Recognition of an RNase III domain by a nanobody

The target is the RNase III domain of ribonuclease 3 from Nitrosomonas europaea, a member of a family of enzymes that cleave double-stranded RNA. The site combines a helical surface with a neighbouring loop rich in glycine, histidine and arginine.

Target sequence: YAVFLQKLGYTFKQPDLLREALTHRSLGFPNNERFEFLGDSVLNCAVSTLLFKRFPSLPEGDLTRLRANFVNQQALHRLASALGIGELILLGEGERKSGGHHRPSILANAVEAIIGAIYLESG

Starting nanobody (VHH) sequence: QLQLVESGGGLVQAGGSLRLSCTASGSTYNMGWFRQGPGKEREFVASITVEIGNTYYVDSVKGRFTISRDNAKNTLYLQMNSLKSEDTAVYYCAAMANVDIDNWTHWGKGTRVTVSS

Here is the predicted structure of the unmutated complex.
């Protein structure tokens, strides 16, 4: 917990938002799927904004290609691993027994869900 | 073709230790250990992310088992200490070779661990 919050650099005012963002659908409802939906849009917008400003002469097609490299499942899996998110994800029993704590889609979706939760709280 | 070859199983008395090894013939993103006890389903034991080295353990083995990897030898280890009879199982090495395939796609043939009292 404490190590994760330090690496994240954001302190939740409503800790239930973080817990919901870490809750995989295998535990039922509520879970992180709606936060993931929101977080996907927020992440793409933020990365697009940074690339637009950083590379003012780069054509749109190249910007789109660069953005994909920062937000793809491989990139999000790497980020999730560095943050230690696998230890924090809440999974149902079947998913835990099948090794879901390091499953790439679960880790990537949790990163997006956390981004969505931050956005909801901080705007 | 990614192949996983386990070794290190055997018979050990309760309280003893064993180290399992698994050599991979190709690139992996995640590696892990599963086990199947007599009359039970195969279940997750521990996993490690290859690039970062982040580890995760099932609660029943925390503090007793340590997963690690030698990147130069492409070899996964499971150090098993303070073994209990309930640790008796066939232990399988598993790997995720492609981050876009969201599953453990490659498996070893398994190595038997028997813990006696």

Residues are numbered sequentially along each chain, not by an antibody scheme. All structures and outcomes described here are computed predictions, and none has been measured in the laboratory. Each candidate is made from, and compared with, the best design so far, called the template.

The first candidate carries Asn103Asp, at a binder residue that only grazes target Arg103. Computed binding is essentially unchanged, and the mutation is not kept. The aspartate forms a salt bridge with that arginine, but contacts elsewhere are both gained and lost, which may offset any benefit.

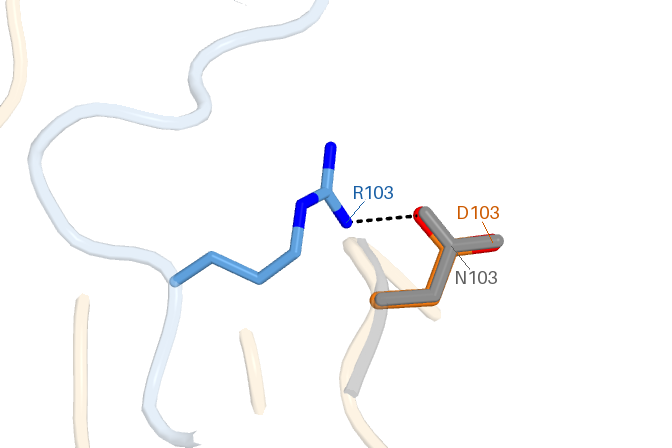
Asn103Asp beside target Arg103, with the old side chain in gray, the new one in orange and the target in blue. The close-ups each come from a single predicted structure, whose polar contacts are dashed; only those that persist from model to model count as bonds in the text.

Asn54Leu replaces an amide that hydrogen-bonds to target His102. It is predicted to weaken binding severely, and the nanobody can no longer be placed reliably. Leucine's side chain cannot form hydrogen bonds, so this position may need a polar group.

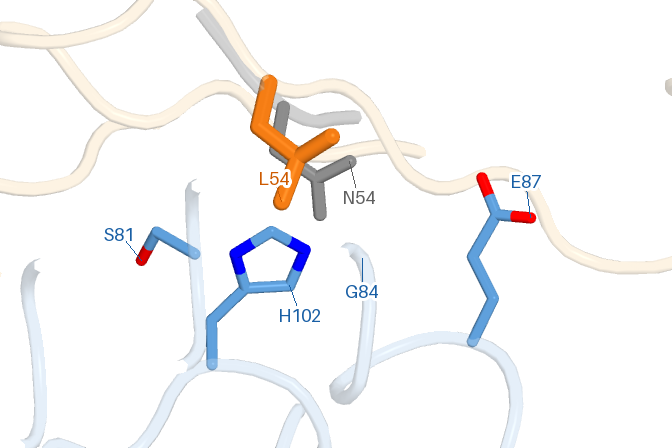
Asn54Leu with target Ser81, Gly84, Glu87 and His102.

Ile52Trp enlarges a side chain that rests against target Ser81. The candidate ranks far lower, and its binding mode is uncertain. The indole may be too bulky to sit so close to the helix.

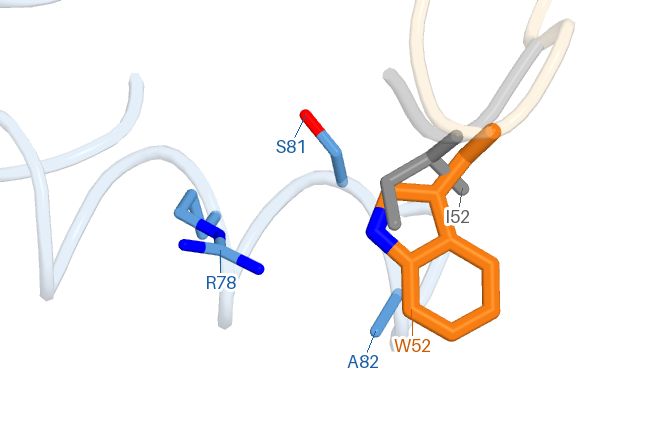
Ile52Trp with target Arg78, Ser81 and Ala82.

Asp102Met alters a residue that lies against target Arg103 and Ser105, hydrogen-bonding through its backbone to the arginine and through its side chain to the serine's backbone and hydroxyl. Computed binding drops sharply, and no dependable complex emerges. The likely cause is that methionine cannot reproduce the carboxylate's hydrogen bonds.

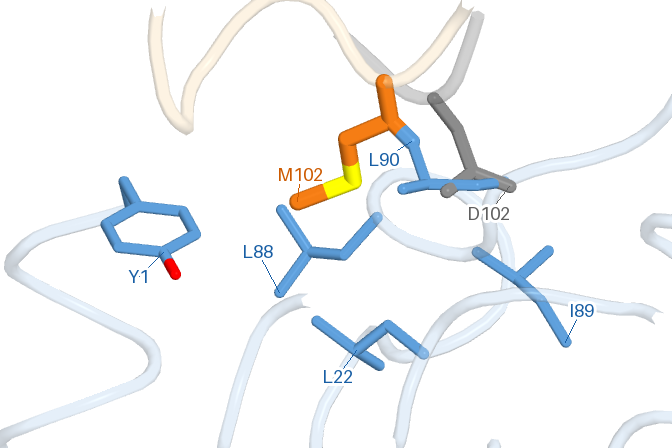
Asp102Met, with the old binder laid onto the new pose, and target Tyr1, Leu22, Leu88, Ile89 and Leu90.

Glu51Trp, Ile52Thr and Asp102Gln come together, replacing the salt-bridge partner of target Arg78, a neighbour of target Ser81 and the hydrogen-bond partner of target Ser105. The combination is predicted to be very damaging. The model gives no trustworthy contacts, and the loss cannot be assigned to one mutation, although binder Asp102 is again among the residues removed.

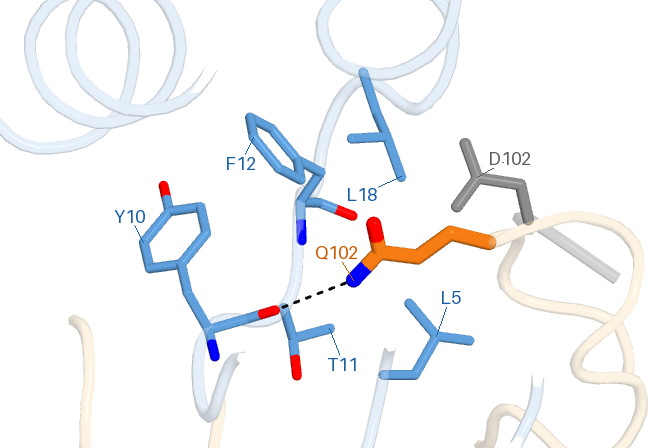
Asp102Gln, with the old binder laid onto the new pose, and target Leu5, Tyr10, Thr11, Phe12 and Leu18.

Another candidate combines Asn30Ile, Thr49Ile and Glu51Trp. In the template, Asn30 hydrogen-bonds to the backbone of target His102, Thr49 touches target Ser81 and His102, and Glu51 pairs with target Arg78. The set is predicted to strengthen binding greatly, and this candidate becomes the template.

Binder Ile30 now lies against target His102 and Pro104, Ile49 against target His77 and His102, and Trp51 against target Arg78. Nearby, binder Tyr29 gives up its packing against target Gln74 and engages target His77, while binder Ile52 reaches target Ala82. Histidine rings, proline and the stem of arginine all offer surfaces that nonpolar side chains can cover. This plausibly explains the gain, though the comparison does not separate the three mutations.

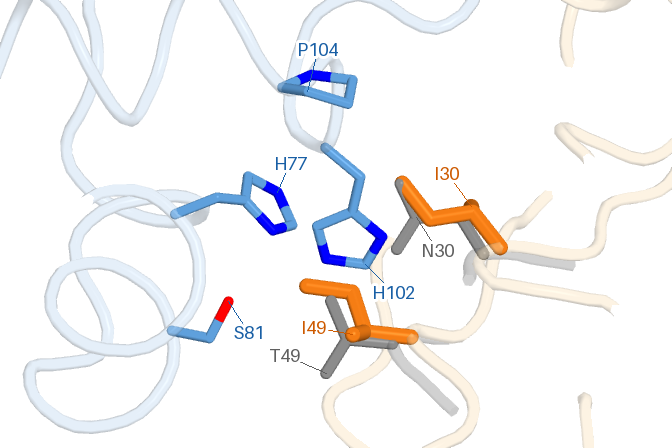
Thr49Ile and Asn30Ile with target His77, Ser81, His102 and Pro104.

Asn103Asp is tried on this template, where the asparagine has no consistent contact with the target. Computed binding goes up, and the mutation is carried forward. The aspartate forms a salt bridge with target Arg103, and binder Glu43 comes against target Lys97. The same bridge brought no gain earlier, so its value seems to depend on the surrounding interface.

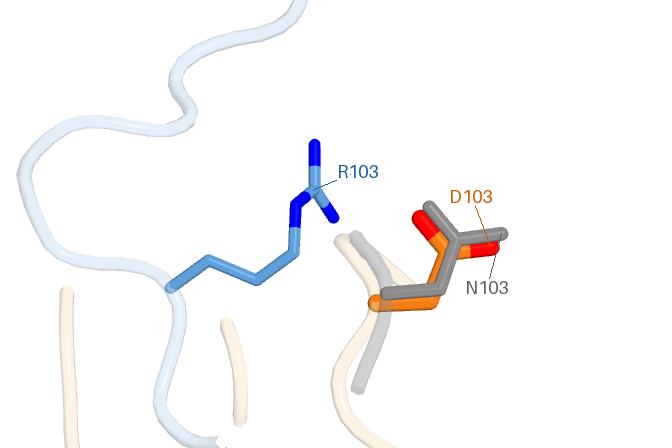
Asn103Asp with target Arg103.

Ile49Ser shortens the side chain that meets target His77 and His102. It is predicted to impair binding severely, leaving the nanobody's placement in doubt. A small hydroxyl-bearing residue probably cannot cover the two rings as isoleucine does.

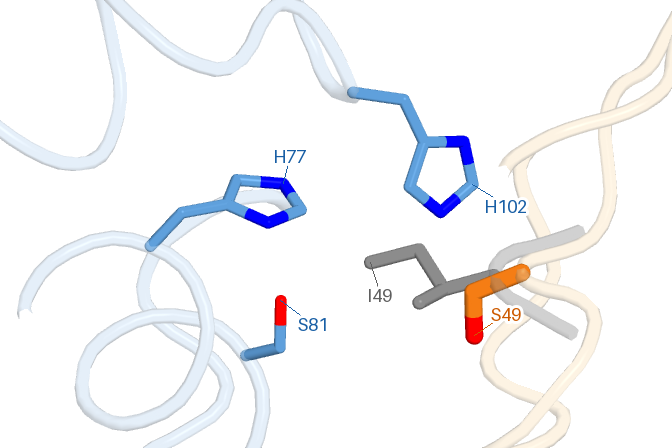
Ile49Ser with target His77, Ser81 and His102.

Thr105Asp changes a binder residue with no lasting target contact. The candidate ranks far lower. The aspartate finds no partner either, but the interface rearranges: although some contacts form, binder Tyr29 loses its hydrogen bond to target His77, Ile30 leaves target Pro104, and Trp51 leaves target Arg78. The effect appears indirect, and the contacts do not reveal how it arises.

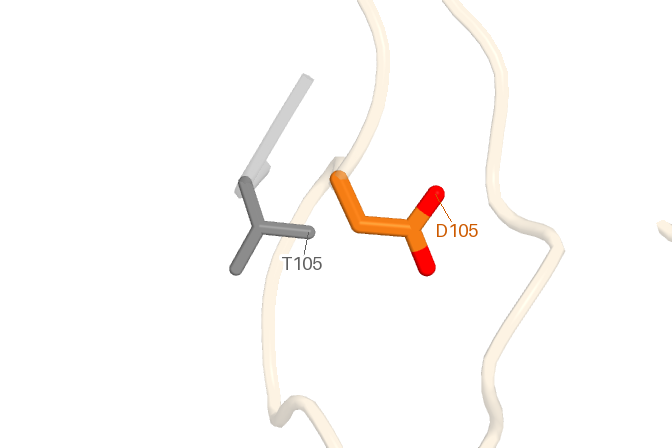
Thr105Asp, with no target residue close enough to be drawn.

Trp51Glu restores the starting residue in place of the indole lying against target Arg78. Computed binding falls steeply. The salt bridge to the arginine returns, but binder Ile52 parts from target Ser81 and Ala82, and binder Tyr56 from target Glu87. A broad aromatic face apparently suits this arginine better than a countercharge, perhaps because a carboxylate is costly to remove from water.

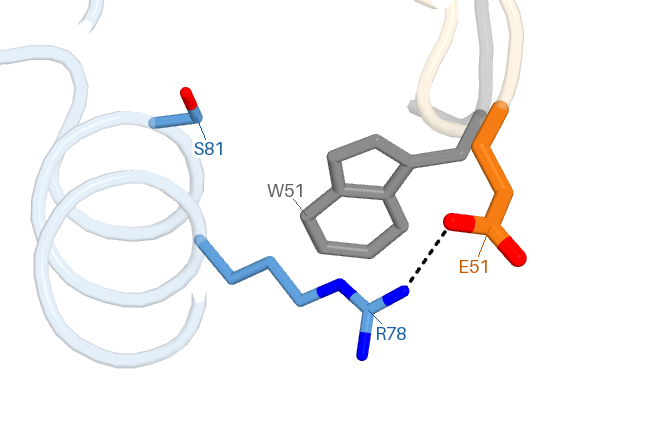
Trp51Glu with target Arg78 and Ser81.

Ile49Asn puts an amide of similar size where isoleucine contacts target His77 and His102. The mutation is predicted to be highly damaging, and the model settles on no clear arrangement. Taken with the serine result, this suggests that the position needs nonpolar character as well as bulk.

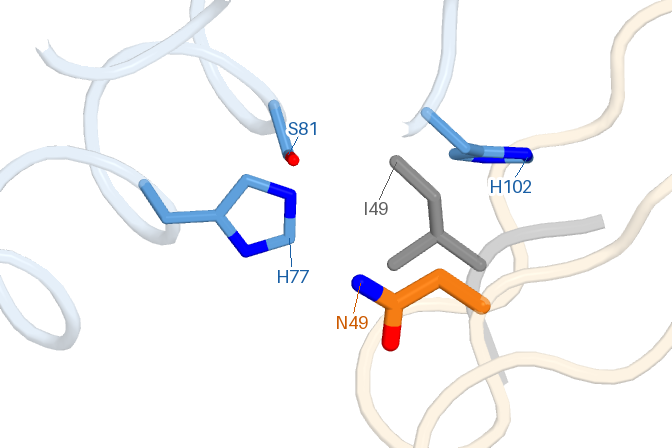
Ile49Asn with target His77, Ser81 and His102.

Ile48Ser affects the adjacent binder residue, which only brushes target His102. It is predicted to weaken binding greatly. Serine makes the same marginal contact, while binder Glu43, Tyr56 and Val99 lose their contacts with target Lys97, Glu87 and His77, respectively. The isoleucine may support the nanobody's own fold and thereby position other residues.

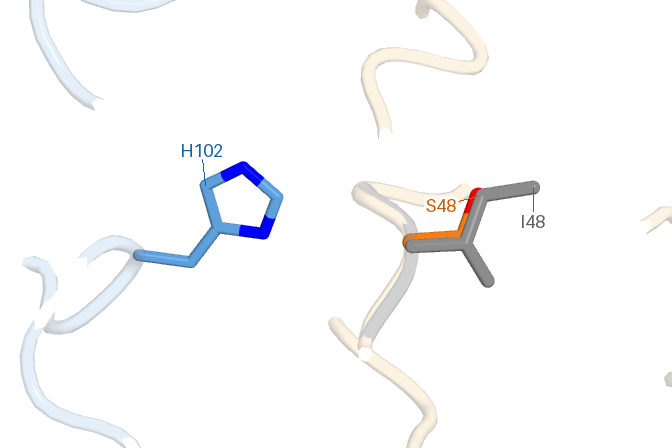
Ile48Ser with target His102.

Ile101Ser makes the same exchange at a binder position with no persistent target contact. This candidate ranks slightly higher and becomes the template. Serine does not engage the target either, and binder Val99 loses its contact with target His77. The contacts do not explain the small gain, although a polar residue may be more comfortable here if it faces water.

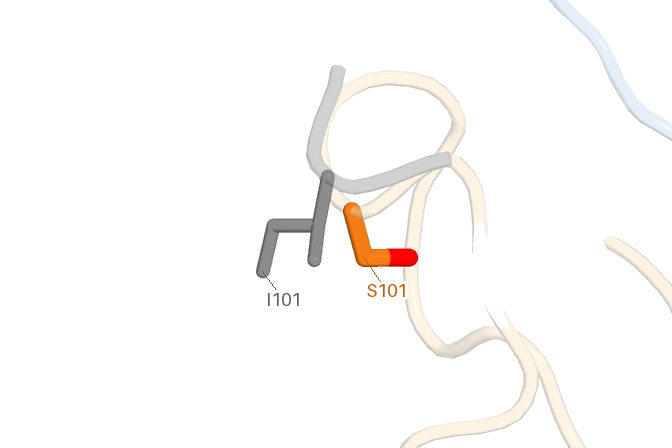
Ile101Ser, with no target residue near enough to be drawn.

Trp51Glu is now made on this template, again removing the ring from target Arg78. Computed binding goes down, though less steeply than before. The salt bridge forms once more and binder Ile52 loses target Ala82, supporting the inference that aromatic packing is worth more here than the ion pair.

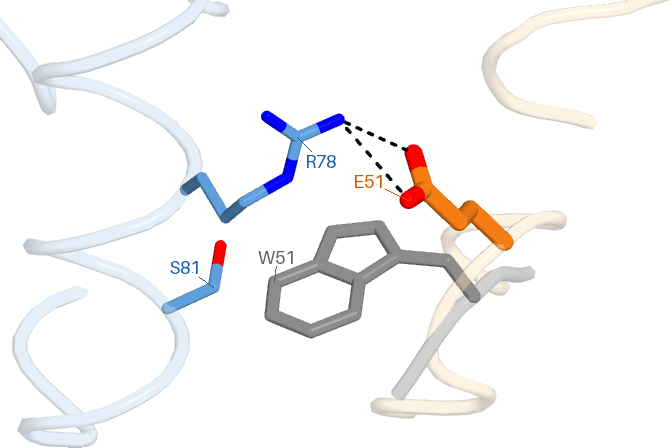
Trp51Glu beside target Arg78 and Ser81.

Tyr29Ile replaces a phenol that both leans on target His77 and hydrogen-bonds to it. The mutation is predicted to impair binding. Isoleucine makes only a glancing contact with target Pro104, presumably lacking the reach and the hydroxyl needed to engage the histidine.

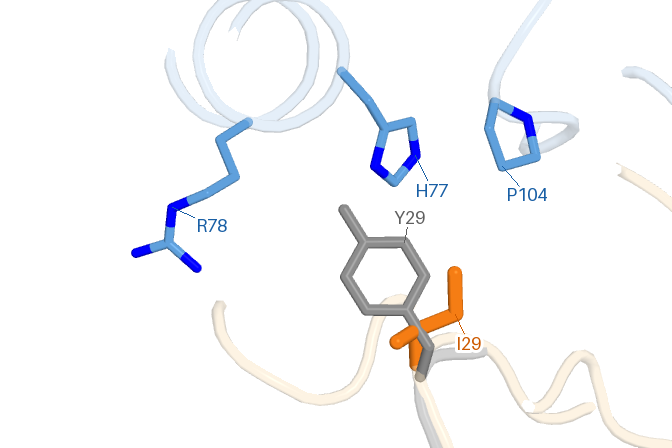
Tyr29Ile with target His77, Arg78 and Pro104.

Ile49Ser, Trp51Glu and Asn54His are made together. In the template, Ile49 contacts target His77 and His102, Trp51 covers target Arg78, and Asn54 hydrogen-bonds to the backbone of target Ser81. The candidate ranks far lower. Binder His54 keeps that bond, touches target Ser81 and Ala82, and adds a backbone hydrogen bond to target His102. However, binder Ser49 scarcely reaches target His102, and binder Glu51 returns to its salt bridge. These two mutations are each unfavorable alone and probably account for the loss, leaving the histidine's own effect unknown.

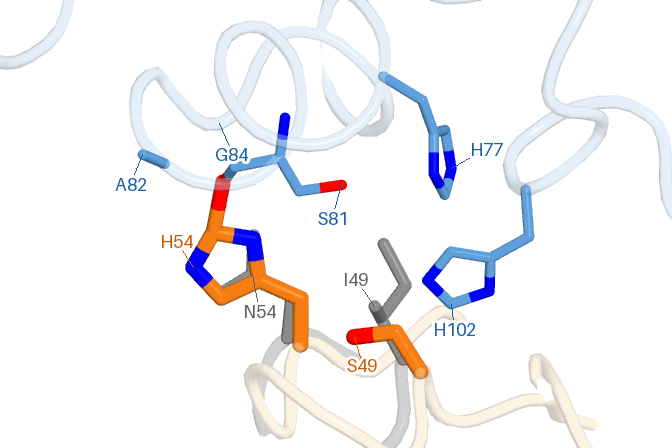
Asn54His and Ile49Ser with target His77, Ser81, Ala82, Gly84 and His102.

Met96Trp substitutes a rigid ring for a flexible chain resting on target Pro104. Computed binding declines sharply. The tryptophan touches target Arg103 as well as the proline, but binder Ile30, Ile52 and Tyr56 lose their contacts with target Pro104, Ser81 and Glu87, respectively. Its bulk may wedge the surfaces apart.

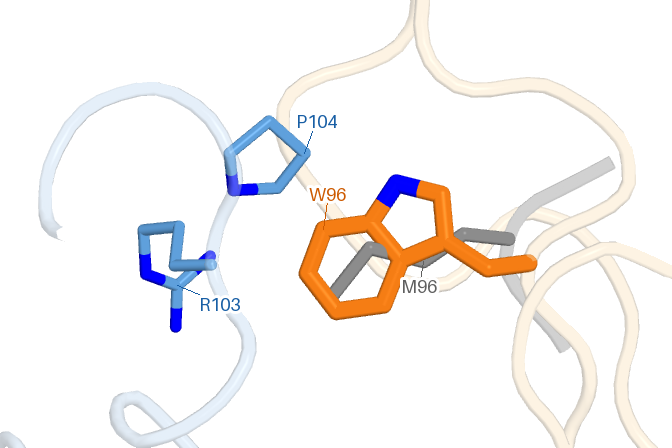
Met96Trp with target Arg103 and Pro104.

Tyr56Asn changes a residue that spans target Glu87, His101 and His102 and hydrogen-bonds to target His101. It is predicted to weaken binding. Asparagine still touches both histidines but loses the hydrogen bond and the glutamate contact, probably because it is too short.

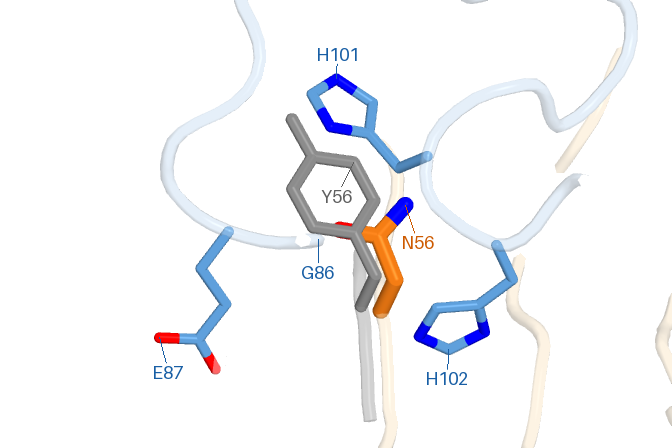
Tyr56Asn with target Gly86, Glu87, His101 and His102.

The best design overall carries Asn30Ile, Thr49Ile, Glu51Trp, Ile101Ser and Asn103Asp. It ranks far higher than the starting nanobody, and its interface is modelled with confidence.

Final sequence: QLQLVESGGGLVQAGGSLRLSCTASGSTYIMGWFRQGPGKEREFVASIIVWIGNTYYVDSVKGRFTISRDNAKNTLYLQMNSLKSEDTAVYYCAAMANVDSDDWTHWGKGTRVTVSS

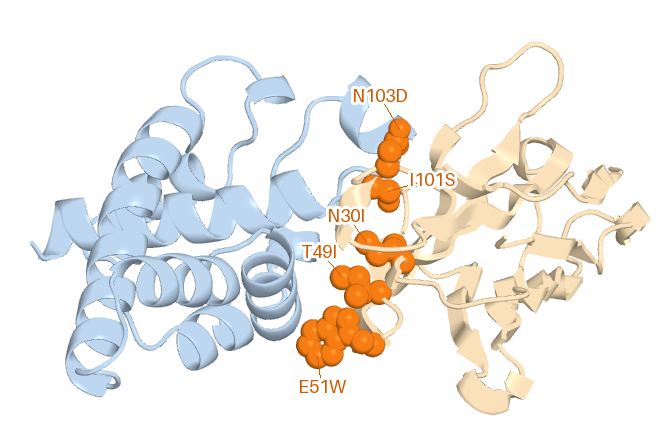
The whole final complex, with the target in pale blue, the binder in pale orange and the side chains that differ from the start as orange spheres.

Against this target, the predictions favor a nonpolar patch supported by specific polar contacts. On the binder, the patch comprises Ile49 against target His77 and His102, Trp51 on target Arg78, Ile52 on target Ser81 and Ala82, and Met96 and Ile30 on target Pro104, although Ile30 is never tested alone. Tyrosines at binder positions 29 and 56 supply both packing and hydrogen bonds to target His77 and His101. Among the polar residues, the predictions favor binder Asn54 by the backbone of target Ser81, binder Asp102 at target Ser105 and, once the patch is present, binder Asp103 opposite target Arg103. Serine at binder position 101 is slightly preferred to isoleucine.

The predictions disfavor small polar residues at binder position 49, glutamate at 51 despite its salt bridge, tryptophan at 52 or 96, and nonpolar replacements at 54 or 102. They also favor keeping binder Ile48 and Thr105, where a mutation can be costly even though the residue makes little or no contact with the target.